# Shaping a minibinder against a polyketide cyclase family protein

Our target is a protein from Actinomycetota, a member of the polyketide cyclase / dehydrase and lipid transport family. The site is a largely hydrophobic surface formed by a helix, the loop leading into it, and a nearby strand with neighboring loops.

The target sequence: MVSTFSVVTRTGVPAERLFDASLSIDAHVASMARSGERAVGGVTSGAIALDETVTWRARHFGIRFTMTSRITSLDQPNRFVDEQVRGPFRSFHHEHAFAVDGAETVMVDTLTIASPVFGRLAERLVLVPYLRRLITERNRYLVESLSSNPGRGVA

The 65-residue starting binder: MDPFEEIQRVLLRAIMNPGSISAEEVIDTFERVLSKLKDDEEFAEDYKMIKEEYELYKEYLKEQQ

The structures and binding effects we discuss are all model predictions, and experiments might tell a different story.

At the outset, the binder's first helix lies across the site, while its second and third gather around the target's Phe118 and Leu121. Each step makes replacements in the current lead, initially the starting design.

## The first helix and the patch around target Phe118

We begin with L12Q, in the first helix, where the binder's leucine rests against target Phe61 and Val126. The replacement is predicted to impair binding, and we drop it. The variant cannot be placed reliably, though a polar amide may be a poorer partner for these residues in this background.

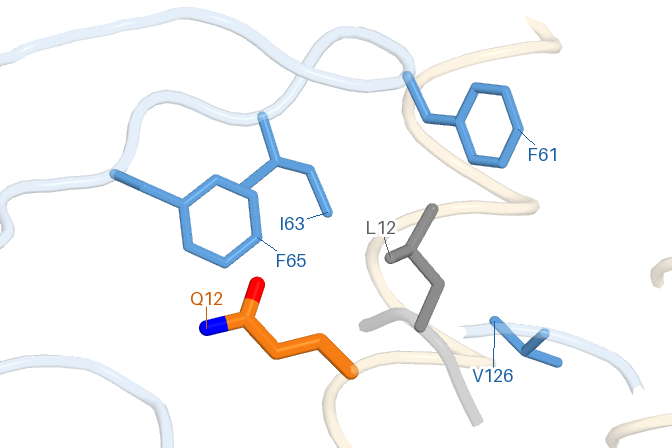
L12Q, with the old side chain in gray, the new one in orange, and target Phe61, Ile63, Phe65 and Val126 in blue. Only one of the repeated predictions is pictured each time, with dashes for its possible hydrogen bonds; the text counts only contacts that most of the models share.

Next come A14F, M16F, F43L and D46E. Binder Ala14 touches target Phe118, Met16 meets Phe65 and Pro88, and Asp46 forms a salt bridge with Arg124; the binder's loop residue Phe43 has no steady partner. Predicted binding is about unchanged, so the lead stays. With no dependable pose, we cannot tell harmless replacements from ones that cancel.

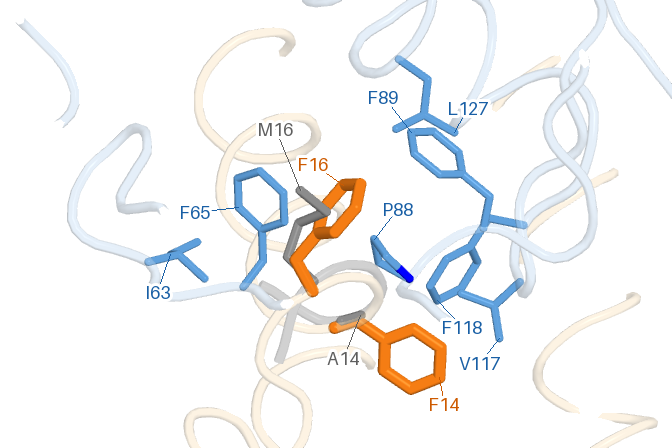
M16F and A14F overlaid on the earlier pose, near target Phe65, Pro88 and Phe118.

Now take L11M, N17L, F30L and E53Y. Binder Leu11 sits among target Phe118, Leu121, Leu125 and Val126, and Asn17, in a loop, grazes Ile63. Binder Phe30 and Glu53, from the second and third helices, both touch Phe118 and Leu121. The modelled interaction gets weaker, and we set the variant aside. Its placement is uncertain, but disturbed packing around Phe118 is plausible.

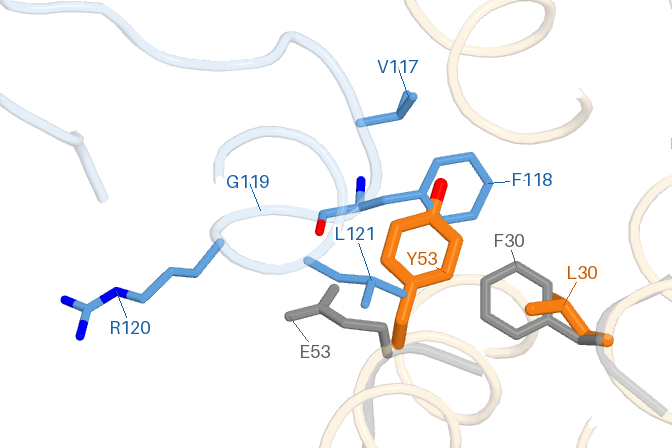
E53Y and F30L overlaid on the earlier pose, beside target Phe118 and Leu121.

The following step combines I7L, I15A, F30Y and Y57R. Binder Ile7 brushes target Leu121 and Leu125, Ile15 lies against Pro116 and Leu127, and Phe30 and Tyr57 both contact Phe118. This set comes out behind in the prediction and is dropped. No clear pose emerges; shrinking one hydrophobic side chain and making others more polar could each contribute.

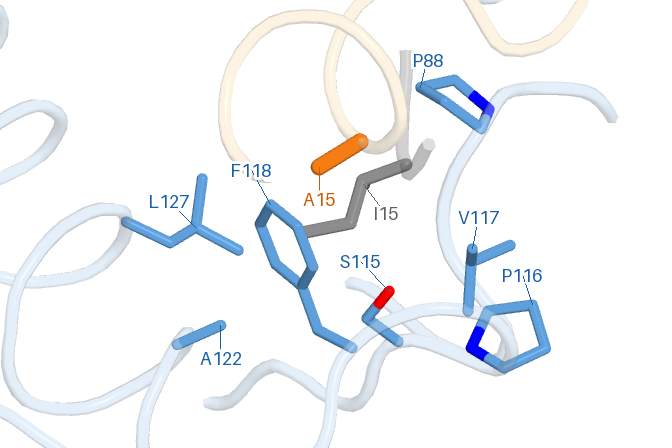
I15A among target Pro116, Phe118 and Leu127.

## The third helix beside target Leu121

What about E53L alone, replacing the binder glutamate that lies against target Phe118 and Leu121? The prediction is roughly a tie, and we keep glutamate. The binder adopts a different pose, with Leu53 on target Leu125, so this tells us little about leucine in the original arrangement.

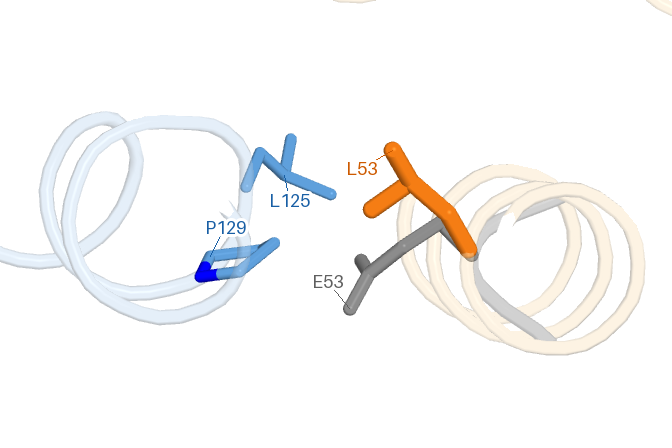
E53L near target Leu125 and Pro129, with the old binder overlaid on the new pose.

Then we have I7V, F30Y, D46S and I50K. Binder Ile7, Phe30 and Ile50 all reach target Leu121, Ile7 only lightly, while Asp46 pairs with Arg124. Together they are predicted to destabilize the complex, and none is kept. The new contacts are unresolved. A lysine beside hydrophobic Leu121 is one suspect, but nothing isolates it.

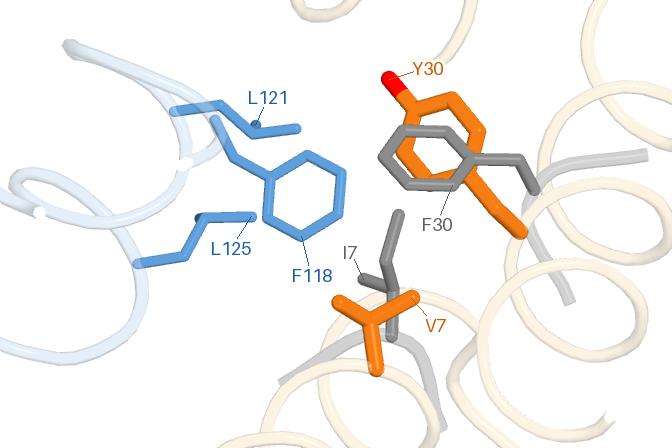
F30Y and I7V overlaid on the earlier pose, with target Phe118, Leu121 and Leu125.

E53D returns to the binder glutamate beside target Phe118 and Leu121. It comes out behind in the prediction, so Glu53 remains. We have no trustworthy pose, but aspartate preserves the charge while losing a methylene, which suggests that reach matters here.

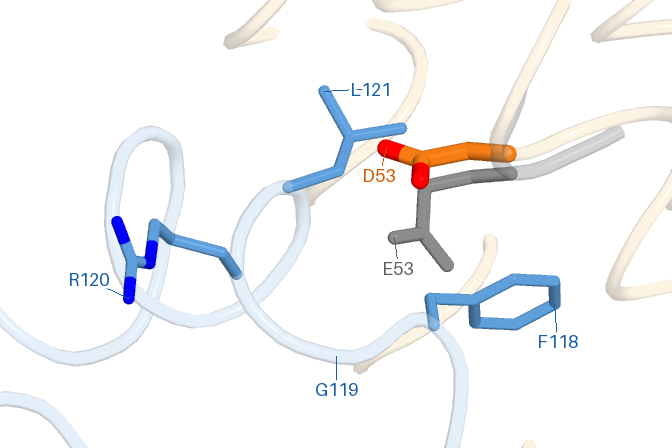
E53D overlaid on the earlier pose, beside target Phe118 through Leu121.

## Between the target's strand and helix

Now consider M16F by itself, at the end of the first helix, where methionine touches target Phe65 and Pro88. The modelled interaction holds about level, and the lead is unchanged. Phe16 meets target Ile63, Phe65 and Leu127, and binder Asn17 settles against Ile63, but binder Gln8 loses its packing with Val126. Gains and losses may balance.

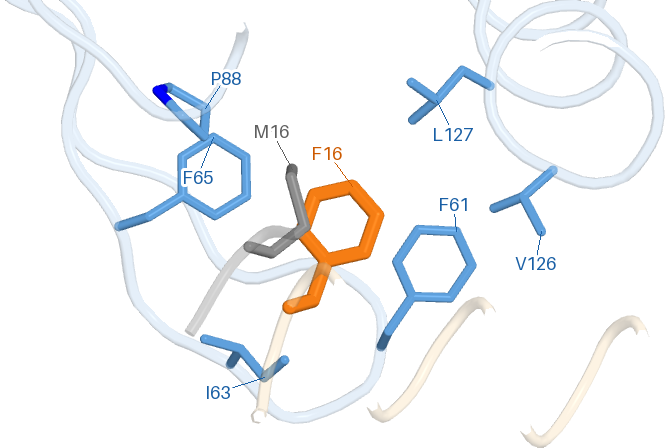
M16F among target Ile63, Phe65, Pro88 and Leu127.

L11I alters the branching of the binder leucine nestled among target Phe118, Leu121, Leu125 and Val126. Predicted binding hardly moves, and leucine stays. Similar hydrophobic bulk may suffice, although the pose is too uncertain to confirm it.

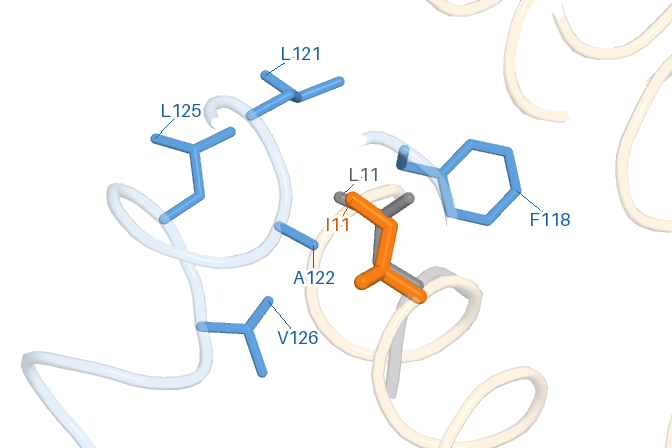
L11I surrounded by target Phe118, Leu121, Leu125 and Val126.

Our next step is I7L, Q8Y, A14V and F30Q. Binder Gln8 hydrogen-bonds to the backbone of target Leu125, Ile7 skims Leu121 and Leu125, and Ala14 and Phe30 touch Phe118. The combination is predicted to impair binding and is discarded. It yields no reliable arrangement; losing the glutamine's hydrogen bond or the phenylalanine's ring could be responsible.

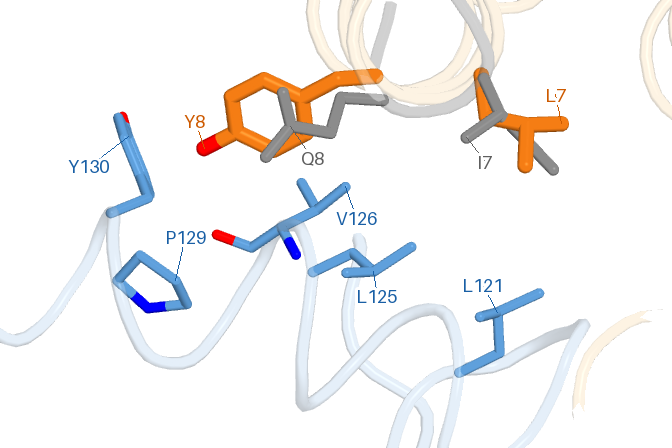
Q8Y and I7L overlaid on the earlier pose, near target Leu121, Leu125 and Val126.

Q8Y and A14V also appear with L11W and E53I. The original binder residues together cover target Phe118, Leu121, Leu125 and Val126. Here the modelled interaction weakens, leaving the lead in place. The contacts cannot be read with confidence, but this much extra bulk may crowd the first helix's binding face.

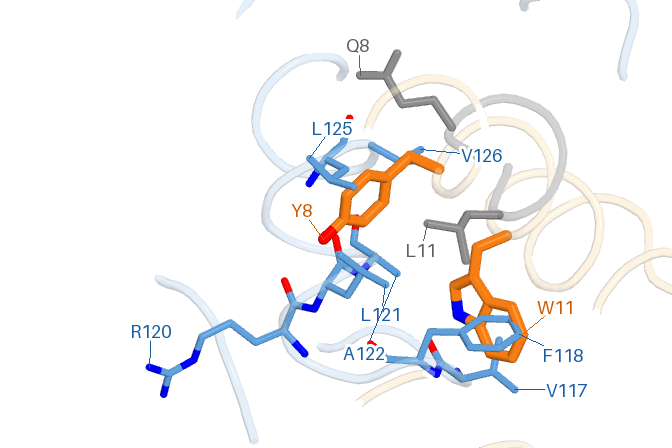
L11W and Q8Y overlaid on the earlier pose, against target Phe118, Leu121, Leu125 and Val126.

Now we combine L12Q, M16F, K51R and E59A. Binder Leu12 touches target Phe61 and Val126, and Met16 touches Phe65 and Pro88; Lys51 and Glu59, in the binder's third helix, make no lasting target contact. The set is predicted to improve binding and becomes the current lead.

Gln12 keeps the leucine's partners, while Phe16 spreads across target Phe61, Ile63, Phe65, Pro88 and Leu127, a hydrophobic patch suited to an aromatic ring. Binder Leu11, Ile15 and Asn17 pick up target Ala122, Val126 and Ile63, respectively, and Gln8 loses packing against Leu125 and Val126. Remember that L12Q alone falls behind in the prediction and M16F alone ties. They may cooperate, or the changes in the third helix may help indirectly, so no single replacement earns the credit.

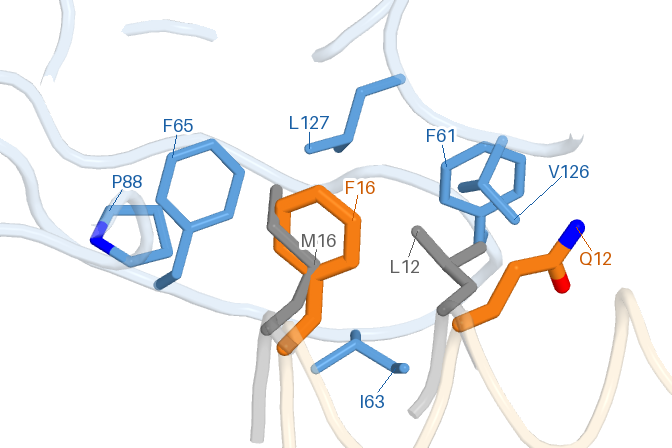
M16F and L12Q with target Phe61, Ile63, Phe65, Pro88, Val126 and Leu127.

## The center and margins of the interface

E63A replaces a glutamate near the binder's C-terminus that has no regular target partner. The prediction stays much the same, and we do not adopt it. Alanine makes no steady contact either, consistent with a position away from the interface.

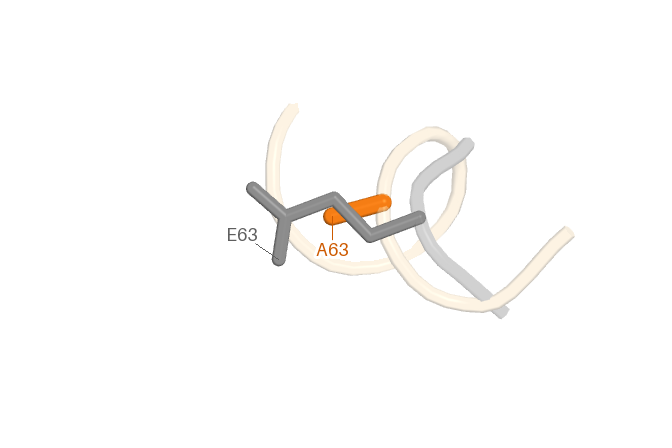
E63A, with no target residue close enough to draw.

With L11M, we revisit a binder leucine that in the current lead contacts target Phe118, Leu121 and Ala122. The two designs come out about even in the prediction, so Leu11 stays. Methionine keeps those partners and reaches Leu125 and Val126. Binder Ile15 trades target Val126 for Pro88, and Glu53 gains a hydrogen bond to the backbone of target Gly119. Additional contacts, we see, need not strengthen predicted binding.

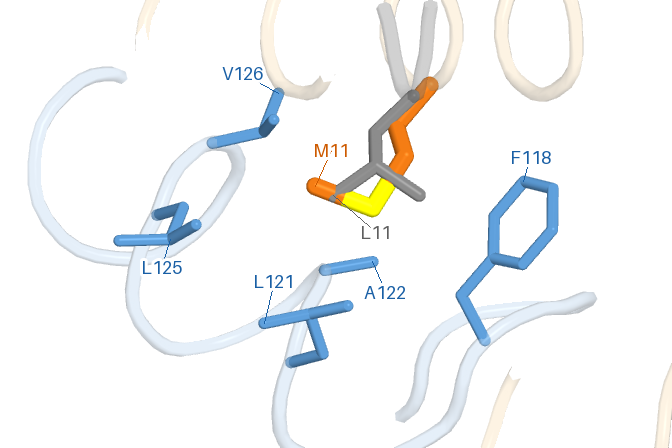
L11M among target Phe118, Leu121, Ala122, Leu125 and Val126.

D46V replaces the aspartate in the binder's third helix that forms the salt bridge with target Arg124. The modelled interaction gets much stronger, and this becomes the current lead. Val46 has no steady target contact at this stage, but binder Glu45 takes over the salt bridge. Perhaps Glu45 is the better-placed partner, and removing a neighboring negative charge favors that pairing. D46S also removed the charge, though its companion replacements may have masked any benefit.

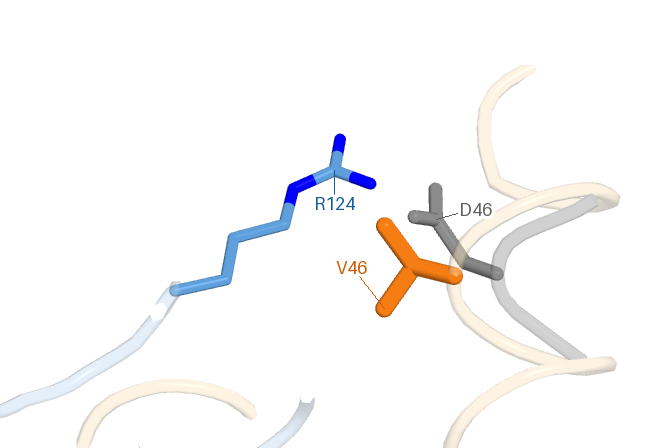
D46V beside target Arg124.

F4I changes a phenylalanine early in the binder's first helix, with no persistent target contact. It is predicted to stabilize the complex greatly, and we carry it forward. Ile4 has no steady partner either, so the contacts do not explain the gain. An effect on the binder's own packing is one possibility.

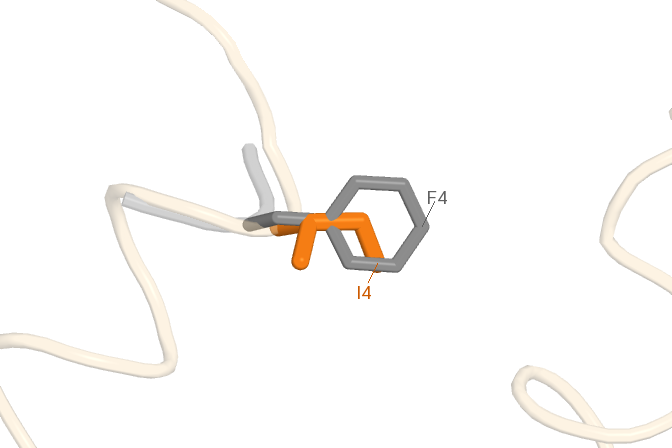
F4I, with no target residue near enough to show.

## The interface as a whole

The best design overall carries F4I, L12Q, M16F, D46V, K51R and E59A. It comes out far ahead of the start in the prediction, with a confidently modelled interface. In that model, binder Val46 touches target Leu125, and Gln8 again lies against Leu125 and Val126.

Its sequence: MDPIEEIQRVLQRAIFNPGSISAEEVIDTFERVLSKLKDDEEFAEVYKMIREEYELYKAYLKEQQ

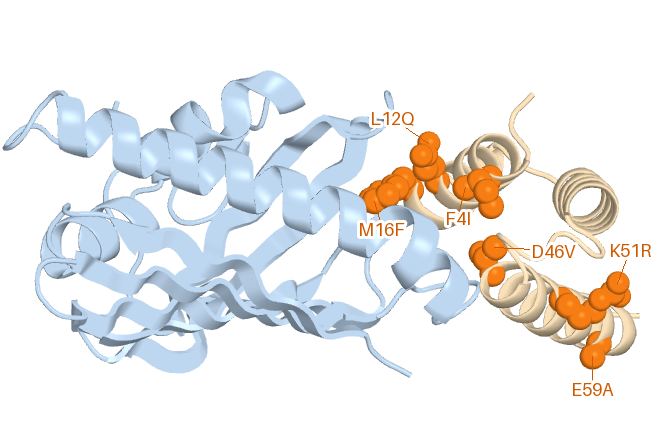
The whole final complex, with the target in pale blue, the binder in pale orange, and side chains that differ from the start as orange spheres.

So what does this target want? The predictions favor hydrophobic cover for target Phe118 and Leu121, supplied by binder Leu11, Ala14, Val26, Phe30, Met49, Ile50 and Tyr57, together with the long side chain of Glu53. Toward the strand, they favor Ile15 and an aromatic Phe16, accompanied here by Gln12, Arg51 and Ala59. The polar links are binder Gln8 to the backbone of target Leu125 and binder Glu45 to target Arg124. Valine is preferred over aspartate at binder position 46, and isoleucine over phenylalanine at position 4.

The predictions argue against shortening Glu53 to aspartate or introducing Gln12 on its own. More tentatively, because these replacements come in groups, they discourage shrinking Ile15, making Phe30 polar, placing charges at positions 50 and 57, and crowding positions 8 and 11 with large rings.